# Reshaping a minibinder for a YciI family protein

The target, a YciI family protein from Cryptosporangium: MIYAYNLLSPRPSFVTDMTDDEKAAMAAHTEYWKGLLADGVAVCFGAVLDPAGPYGLAVVEADDQAHIEQIAANDPAVRSGMTAKFHPMPGGFVRPVPAATR

The starting binder, 89 residues long: MSEERRAKIEKLARQLYENPEGLLADPNIPEEYKQRIRTLVDLGAKIKKQEEKKAGLSDEEKKENVIDRLAFLAANFFNMDGLVDLLYN

Predicted complex (target, then binder):
């Protein structure tokens, strides 16, 4: 099942005014999601720089609700106290993996 | 993150601070990276204003703090791995 996964910022200015603890959590969060990307669990992830407030976005291929819940619970940003929301995308379209550059 | 990649990201952050125009003028840098560079430069300007307001720091300390924050953003909020491999391989 494909899921939309959102990590909520604690404030609109987060990108430019993180505390040291927030920076540490976000660095760990980035490494965690790079691992999920390498494992093929995340289709893509990144920061969305919405002027109304930045947020994290991932498109996730999880086995079921229990799997996406475990992914969220293990996210270092969530463990540090940030909020993640995730919802199924049952009709999601994912582009094929691009052919290797020849 | 490896120490080699951290060093390359720090080198990029110093160029972003000292000479972003040189990066933007480089014809070997793909446009998608130039868009990320422009965004980082704009964020860096906001960070520099925040650092300029701090008391008790030398100009060199403020500069290094801005560079450190740019390096953090480049590593964790932008995918710059391809660019730093292109520039500093």
């Amino acid at each position: 099942m494909i899921y939309a996964y959102n990590l909520l910022s604690p404030r609109p200015s987060f990108v430019t005014d993180m505390t040291d603890d927030e920076k540490a959590a976000m660095a760990a969060h980035t490494e965690y999601w790079k691992g999920l990307l390498a494992d093929g669990v995340a289709v893509c992830f990144g920061a969305v720089l919405d002027p109304a407030g930045p947020y994290g976005l991932a498109v996730v291929e999880a086995d079921d609700q229990a799997h996406i819940e475990q992914i969220a619970a293990n996210d270092p940003a969530v463990r540090s106290g940030m909020t993640a929301k995730f919802h199924p995308m049952p009709g999601g379209f994912v582009r094929p993996v691009p052919a290797a550059t020849r | 993150m490896s120490e080699e990649r951290r060093a390359k990201i720090e080198k990029l952050a110093r160029q972003l601070y000292e000479n972003p125009e040189g990066l933007l003028a480089d014809p070997n840098i793909p446009e998608e990276y130039k868009q990320r560079i422009r965004t980082l430069v704009d964020l860096g300007a906001k960070i520099k204003k925040q650092e300029e307001k701090k008391a008790g720091l030398s100009d060199e300390e403020k500069k290094e703090n801005v560079i450190d924050r740019l390096a953090f953003l480049a590593a964790n909020f932008f995918n710059m791995d391809g660019l730093v491999d292109l520039l500093y391989n």

The target site comprises helical residues Val15, Thr16, Asp17, Lys23, Met26, Ala27, Thr30 and Lys34, strand residue Ala47, and loop residues Ser13, Met18 and Leu49. All structures and binding effects here are computed, not measured.

Each mutant is compared with the parent sequence, the best design so far. Residues below belong to the binder unless marked as the target's.

## Mutant 1

Gln15 has no steady target contact, while Arg69 hydrogen-bonds to the backbone of target Thr16 near target Lys23. What does Gln15Ala/Arg69Thr do?

Result: Predicted affinity rises, and both changes are kept. Thr69 hydrogen-bonds to target Lys23, and Gln50 now packs against target Thr16. Relief of repulsion between positive charges may contribute.

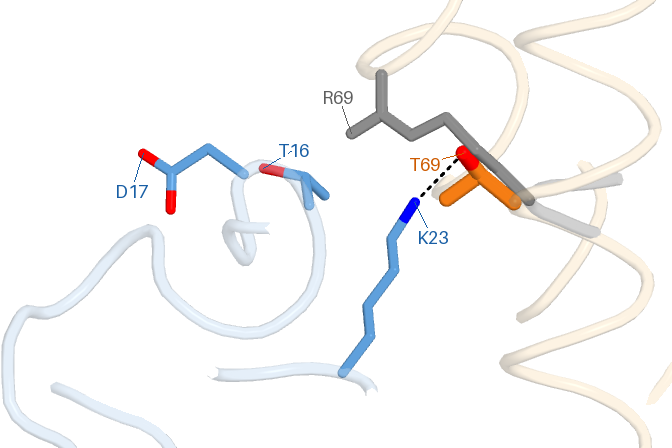
Arg69Thr (old side chain gray, new orange) beside target Thr16, Asp17 and Lys23 (blue). Dashes in these pictures mark polar contacts in a single prediction; only those that persist from model to model count as bonds in the text.

## Mutant 2

Leu73 touches target Val15; Asn76 touches target Ala27, and its backbone hydrogen-bonds to target Thr30. How does Leu73Arg/Asn76Arg fare?

Result: It ranks far lower, with no reliable bound arrangement. Two long, charged side chains probably fit this partly nonpolar surface poorly.

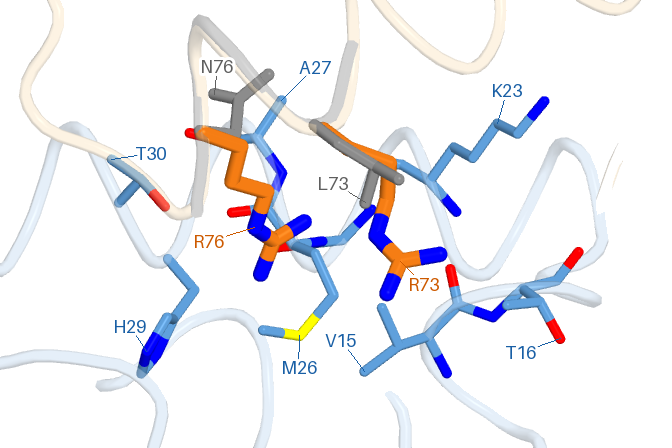
Leu73Arg/Asn76Arg overlaid on the parent's pose, near target Val15, Ala27 and Thr30.

## Mutant 3

Leu73 meets target Val15, and Phe77 lies against target Val15, Met18, Met26 and Ala47. What follows from Leu73Asp/Phe77Met?

Result: Predicted affinity falls. Asp73 only grazes target Val15, Met77 keeps just target Met18 and Met26, and Gln50 and Thr69 lose contacts. Thinner hydrophobic packing is a likely cause.

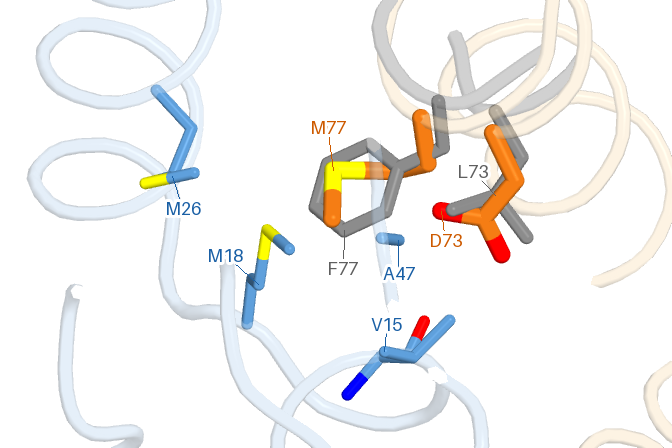
Leu73Asp/Phe77Met with target Val15, Met18, Met26 and Ala47.

## Mutant 4

Leu43 rests on target Val15, part of the nonpolar patch under Phe77. Where does Leu43Asn/Phe77Tyr rank?

Result: It ranks lower. Tyr77 keeps the phenylalanine's partners, but Asn43 shifts to target Thr16, which Gln50 releases. These losses may outweigh new contacts by Thr69 and Asn76.

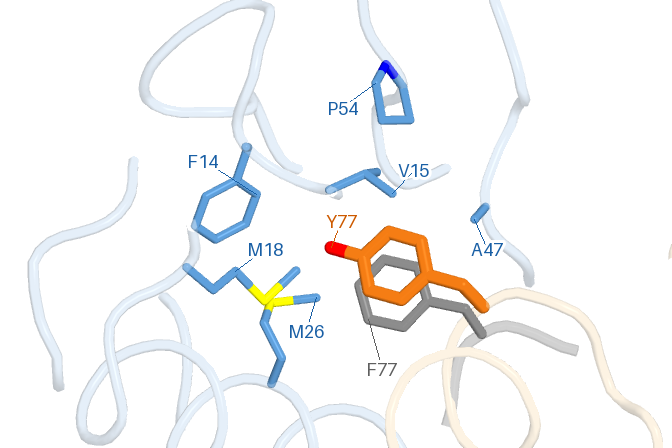
Phe77Tyr among target Val15, Met18, Met26 and Ala47.

## Mutant 5

Thr39 grazes target Leu49, and Phe77 covers the nonpolar patch. What about Thr39Ile/Phe77Tyr?

Result: It scores about level with the parent sequence, which stays. Both positions keep their contacts, and Asp81 gains a salt bridge to target Lys34. Tyrosine seems tolerated, pointing to Leu43Asn as the liability in mutant 4.

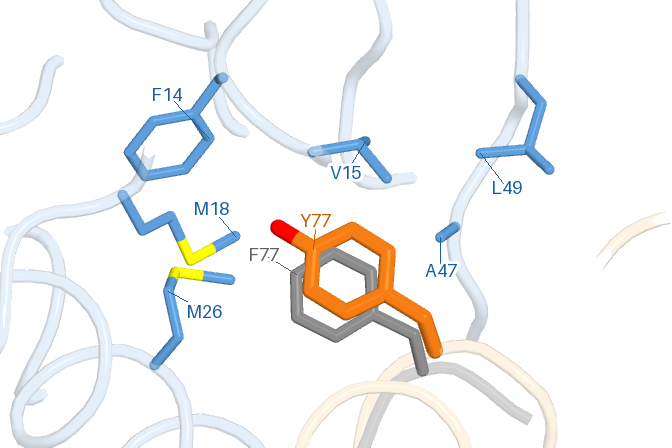
Phe77Tyr with target Val15, Met18, Met26, Ala47 and Leu49.

## Mutant 6

Phe72 lies against target Met18, Lys23 and Ala27, adjoining the patch under Phe77. How does Phe72Lys/Phe77Arg compare?

Result: Predicted affinity falls sharply, and no dependable pose emerges. Charged groups probably pay a heavy price for leaving water to cover this surface.

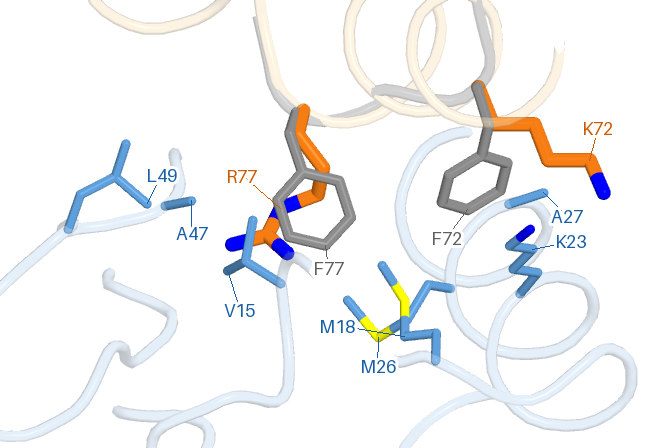
Phe72Lys/Phe77Arg overlaid on the parent's pose, near target Met18, Lys23 and Met26.

## Mutant 7

Thr69 hydrogen-bonds to target Lys23, while Phe77 contacts the nonpolar patch. What happens with Thr69Tyr/Phe77Arg?

Result: The pair is computed to be strongly unfavorable, and the binder's placement is uncertain. Arg77 is again a suspect, though it is never tested alone.

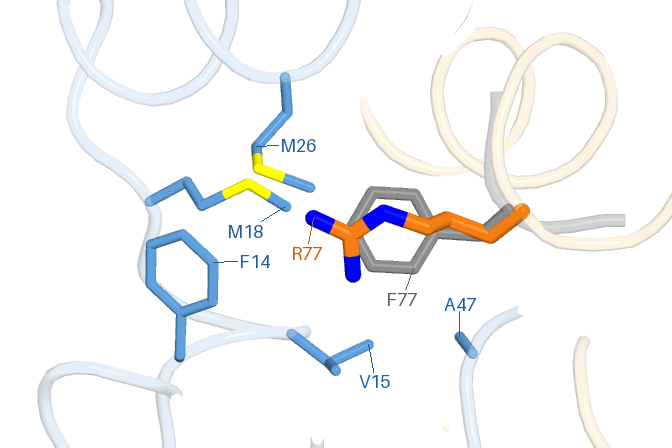
Phe77Arg overlaid on the parent's pose, near target Val15, Met18, Met26 and Ala47.

## Mutant 8

Leu73 touches target Val15, and Asn76 touches target Ala27. How does Leu73Met/Asn76Thr score?

Result: It scores below the parent sequence. Met73 retains target Val15, while Thr76 meets target Met26 and Phe77 loses it. Gln50 also stops packing against target Thr16, so the rearranged fit may be looser.

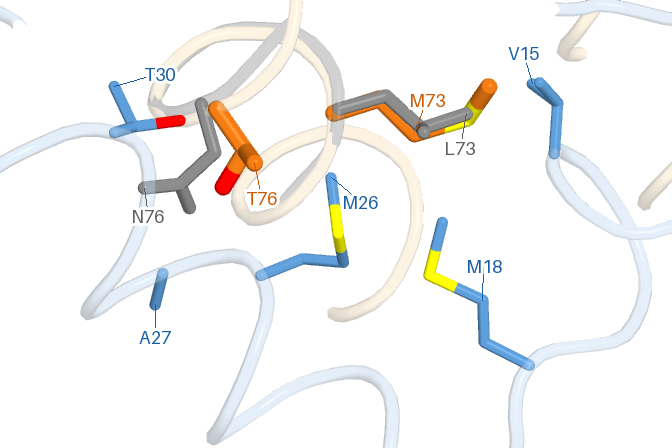
Leu73Met/Asn76Thr with target Val15, Met26, Ala27 and Thr30.

## Mutant 9

Asn76 contacts target Ala27 and Thr30; Asp85 has no steady target partner. What does Asn76Tyr/Asp85Ala do?

Result: The mutant ranks higher and becomes the parent sequence. Tyr76 keeps the backbone hydrogen bond and packs against both target residues. The broader ring may help, though an indirect effect of Ala85, which makes no steady contact, is possible.

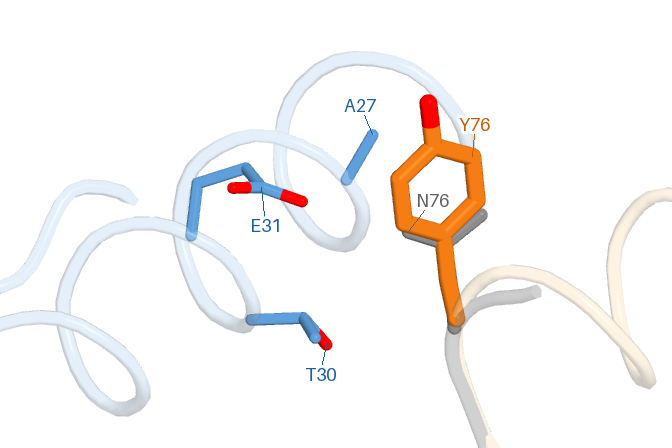
Asn76Tyr beside target Ala27, Thr30 and Glu31.

## Mutant 10

Gln50 packs against and hydrogen-bonds to target Thr16; Phe72 spans target Met18, Lys23, Met26 and Ala27. What follows from Gln50His/Phe72Gln?

Result: Predicted affinity falls steeply, with no trustworthy pose. The pair plausibly disrupts both a polar contact and a hydrophobic anchor.

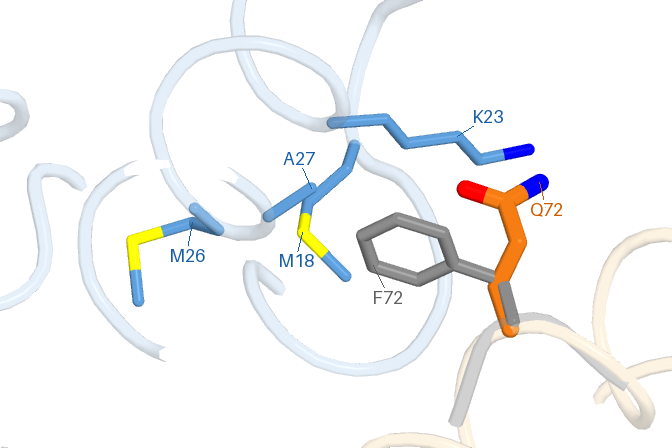
Phe72Gln overlaid on the parent's pose, near target Met18, Lys23, Met26 and Ala27.

## Mutant 11

Gln50 holds target Thr16, Thr69 skims target Thr16 and Lys23, and Tyr76 covers target Ala27 and Thr30. Where does Gln50Asn/Thr69Ser/Tyr76Ile rank?

Result: It ranks far lower and cannot be placed reliably. The smaller side chains may fall short of their partners.

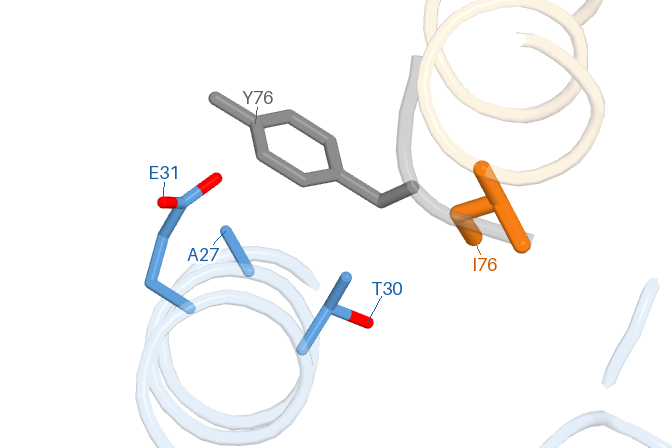
Tyr76Ile overlaid on the parent's pose, near target Ala27, Thr30 and Glu31.

## Mutant 12

Phe72 and Phe77 both contact target Met18 and Met26. How does Phe72Gln/Phe77Met fare?

Result: It scores far below the parent sequence. Gln72 packs only against target Lys23, and Met77 only against target Val15. A new salt bridge from Asp68 to target Lys23 apparently cannot replace the packing on the methionines.

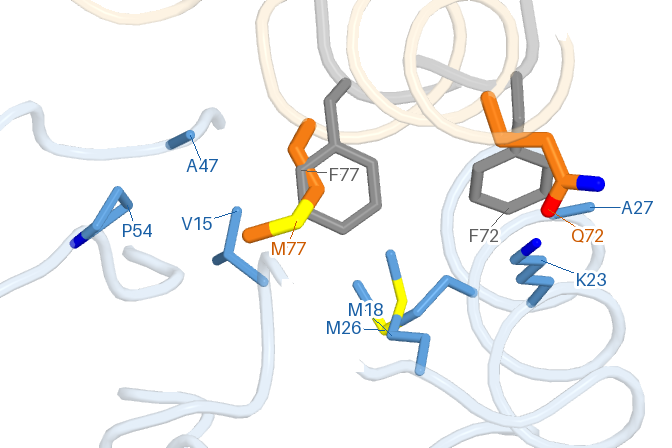
Phe72Gln/Phe77Met with target Val15, Met18, Lys23 and Met26.

## Mutant 13

Leu43 meets target Val15, and Tyr76 covers target Ala27 and Thr30. What is the effect of Leu43Glu/Tyr76Ala?

Result: It is computed to be very unfavorable. Glu43 still touches target Val15, while Ala76 keeps only the backbone hydrogen bond. Charge against a nonpolar residue and lost packing could both matter.

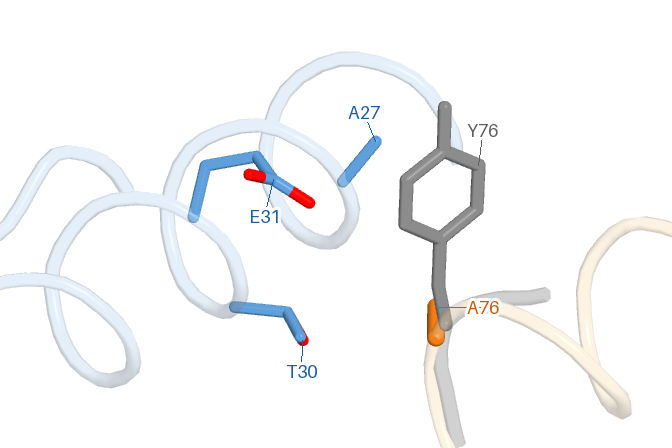
Tyr76Ala beside target Ala27, Thr30 and Glu31.

## Mutant 14

Ile47 touches target Thr16; Tyr76 covers target Ala27 and Thr30; Phe77 meets target Met18, Met26 and Ala47. How does Ile47Lys/Tyr76Asn/Phe77Ile compare?

Result: Predicted affinity rises, and all three changes carry forward. Lys47 packs against target Thr16 and hydrogen-bonds to its backbone, and Leu43 reaches that residue too. This may offset narrower packing by Asn76 (target Ala27) and Ile77 (target Met26), although no change is isolated.

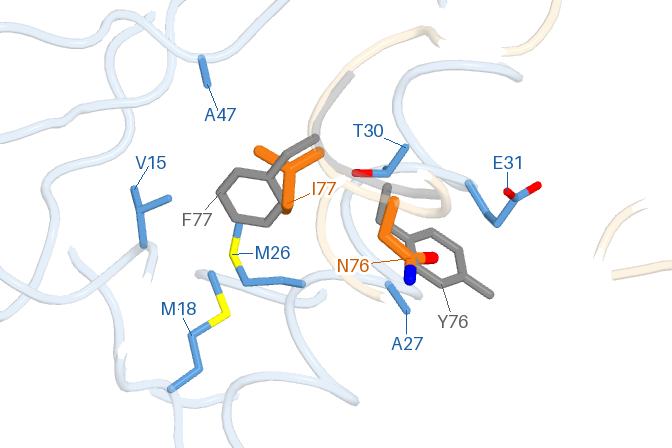
Tyr76Asn/Phe77Ile with target Met18, Met26, Ala27 and Thr30.

## Mutant 15

Thr39 grazes target Leu49, Lys47 bonds to target Thr16, and loop residue Phe78 rests on target Ala47 and Leu49. What does Thr39Tyr/Lys47Ser/Phe78Gln do?

Result: The mutant ranks far lower. Tyr39 packs against target Leu49, but Ser47 and Gln78 make no lasting contact, which probably costs more than the tyrosine adds.

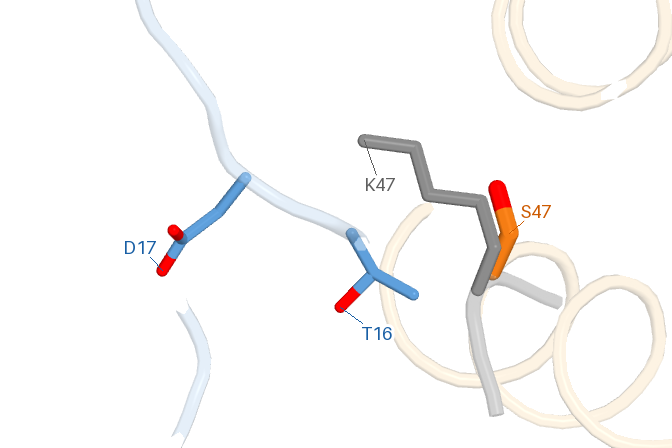
Lys47Ser beside target Thr16 and Asp17.

## Mutant 16

Phe72 contacts target Met18 and Lys23, Ile77 target Met26, and Phe78 target Ala47 and Leu49. How does Phe72Tyr/Ile77Leu/Phe78Met score?

Result: It scores below the parent sequence. Tyr72 keeps its packing and adds hydrogen bonds to the backbone of target Lys23 and Ala27, but Leu77 moves to target Val15 and Met78 disengages. Shape seems to matter alongside hydrophobicity.

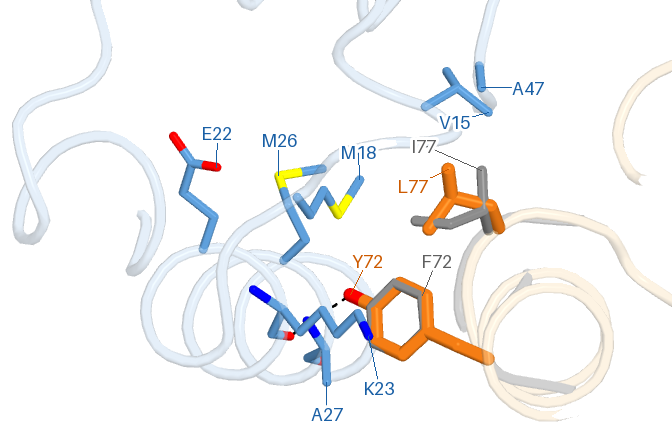
Phe72Tyr/Ile77Leu with target Val15, Met18, Lys23, Met26 and Ala27.

## Mutant 17

Lys47 bonds to target Thr16, while Phe72 lies on target Met18 and Lys23. What happens with Lys47Thr/Phe72Gln?

Result: Predicted affinity falls a long way. Thr47 hardly reaches target Thr16, and Gln72 loses target Met18, suggesting that both reach and nonpolar surface are missed.

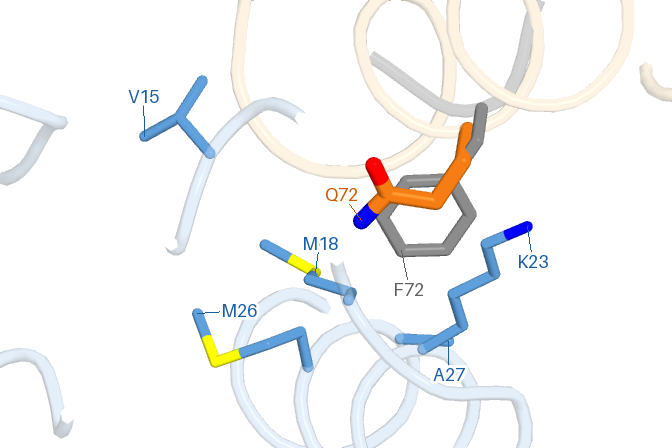
Phe72Gln near target Met18, Lys23 and Met26.

## Mutant 18

Gln50 hydrogen-bonds to target Thr16, and Asn76 contacts target Ala27 and Thr30. What about Gln50Thr/Asn76Gln?

Result: The pair is computed to be highly unfavorable. With no credible pose, contacts cannot explain the loss, though Thr50 may be too short for the hydrogen bond.

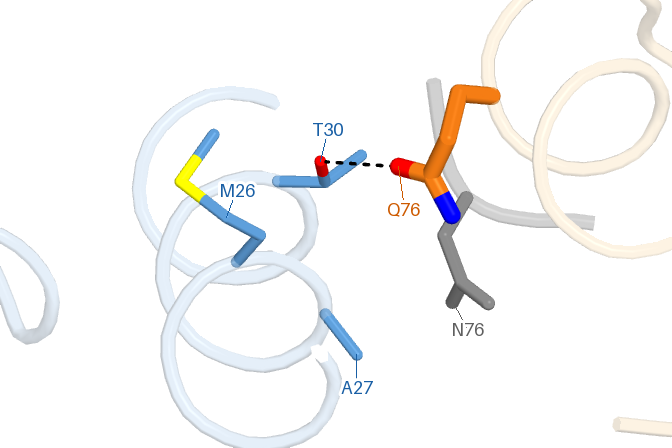
Asn76Gln overlaid on the parent's pose, near target Met26, Ala27 and Thr30.

## Mutant 19

Lys46 brushes target Thr16, Lys47 bonds to that residue's backbone, and Ile77 meets target Met26. Where does Lys46Arg/Lys47Glu/Ile77Met rank?

Result: It ranks far lower. Arg46 has no steady contact, Glu47 and Met77 only skim the target, and Gln50 loses its hydrogen bond. Glutamate's inability to donate a hydrogen bond to a backbone carbonyl may contribute.

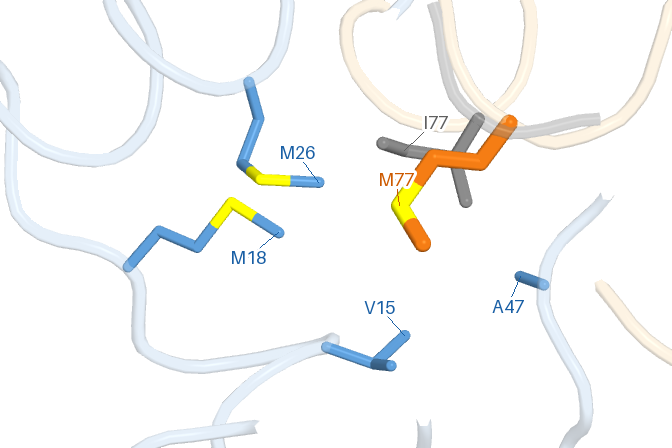
Ile77Met with target Val15, Met18, Met26 and Ala47.

## The final design

Mutant 14 is the best overall and ranks far higher than the start: MSEERRAKIEKLARALYENPEGLLADPNIPEEYKQRIRTLVDLGAKKKKQEEKKAGLSDEEKKENVIDTLAFLAANIFNMDGLVALLYN

It carries Gln15Ala/Ile47Lys/Arg69Thr/Phe77Ile/Asp85Ala, with position 76 back to asparagine.

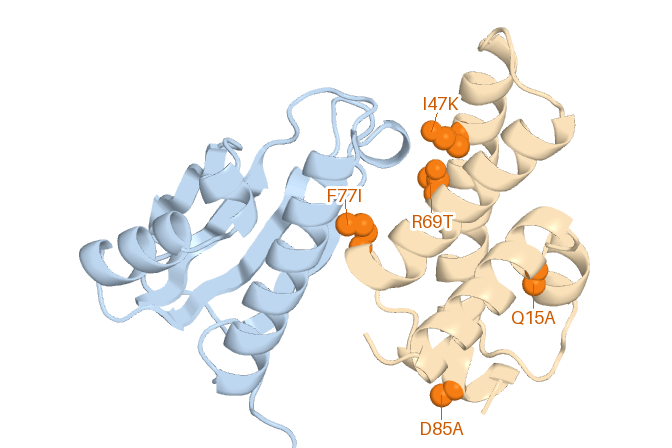
The final complex, with the target pale blue, the binder pale orange and side chains that differ from the start as orange spheres.

## What this target wants

The predictions favor a hydrophobic core: Phe72 against target Met18 and Lys23, Leu43 and Leu73 against target Val15, Ile77 against target Met26, and Phe78 against target Ala47 and Leu49. Position 77 also accommodates phenylalanine or tyrosine.

Beside that core, they favor long hydrogen-bond donors, Lys47 and Gln50, reaching target Thr16. Asparagine or tyrosine suits position 76 by target Ala27 and Thr30, and neutral threonine appears preferable to arginine at 69, near target Lys23.

Because every mutant combines changes, these preferences are inferences. The predictions argue against charges at 43, 72, 73 or 77, glutamine in place of Phe72 or Phe78, methionine at 77, and shorter side chains at 47 or 50.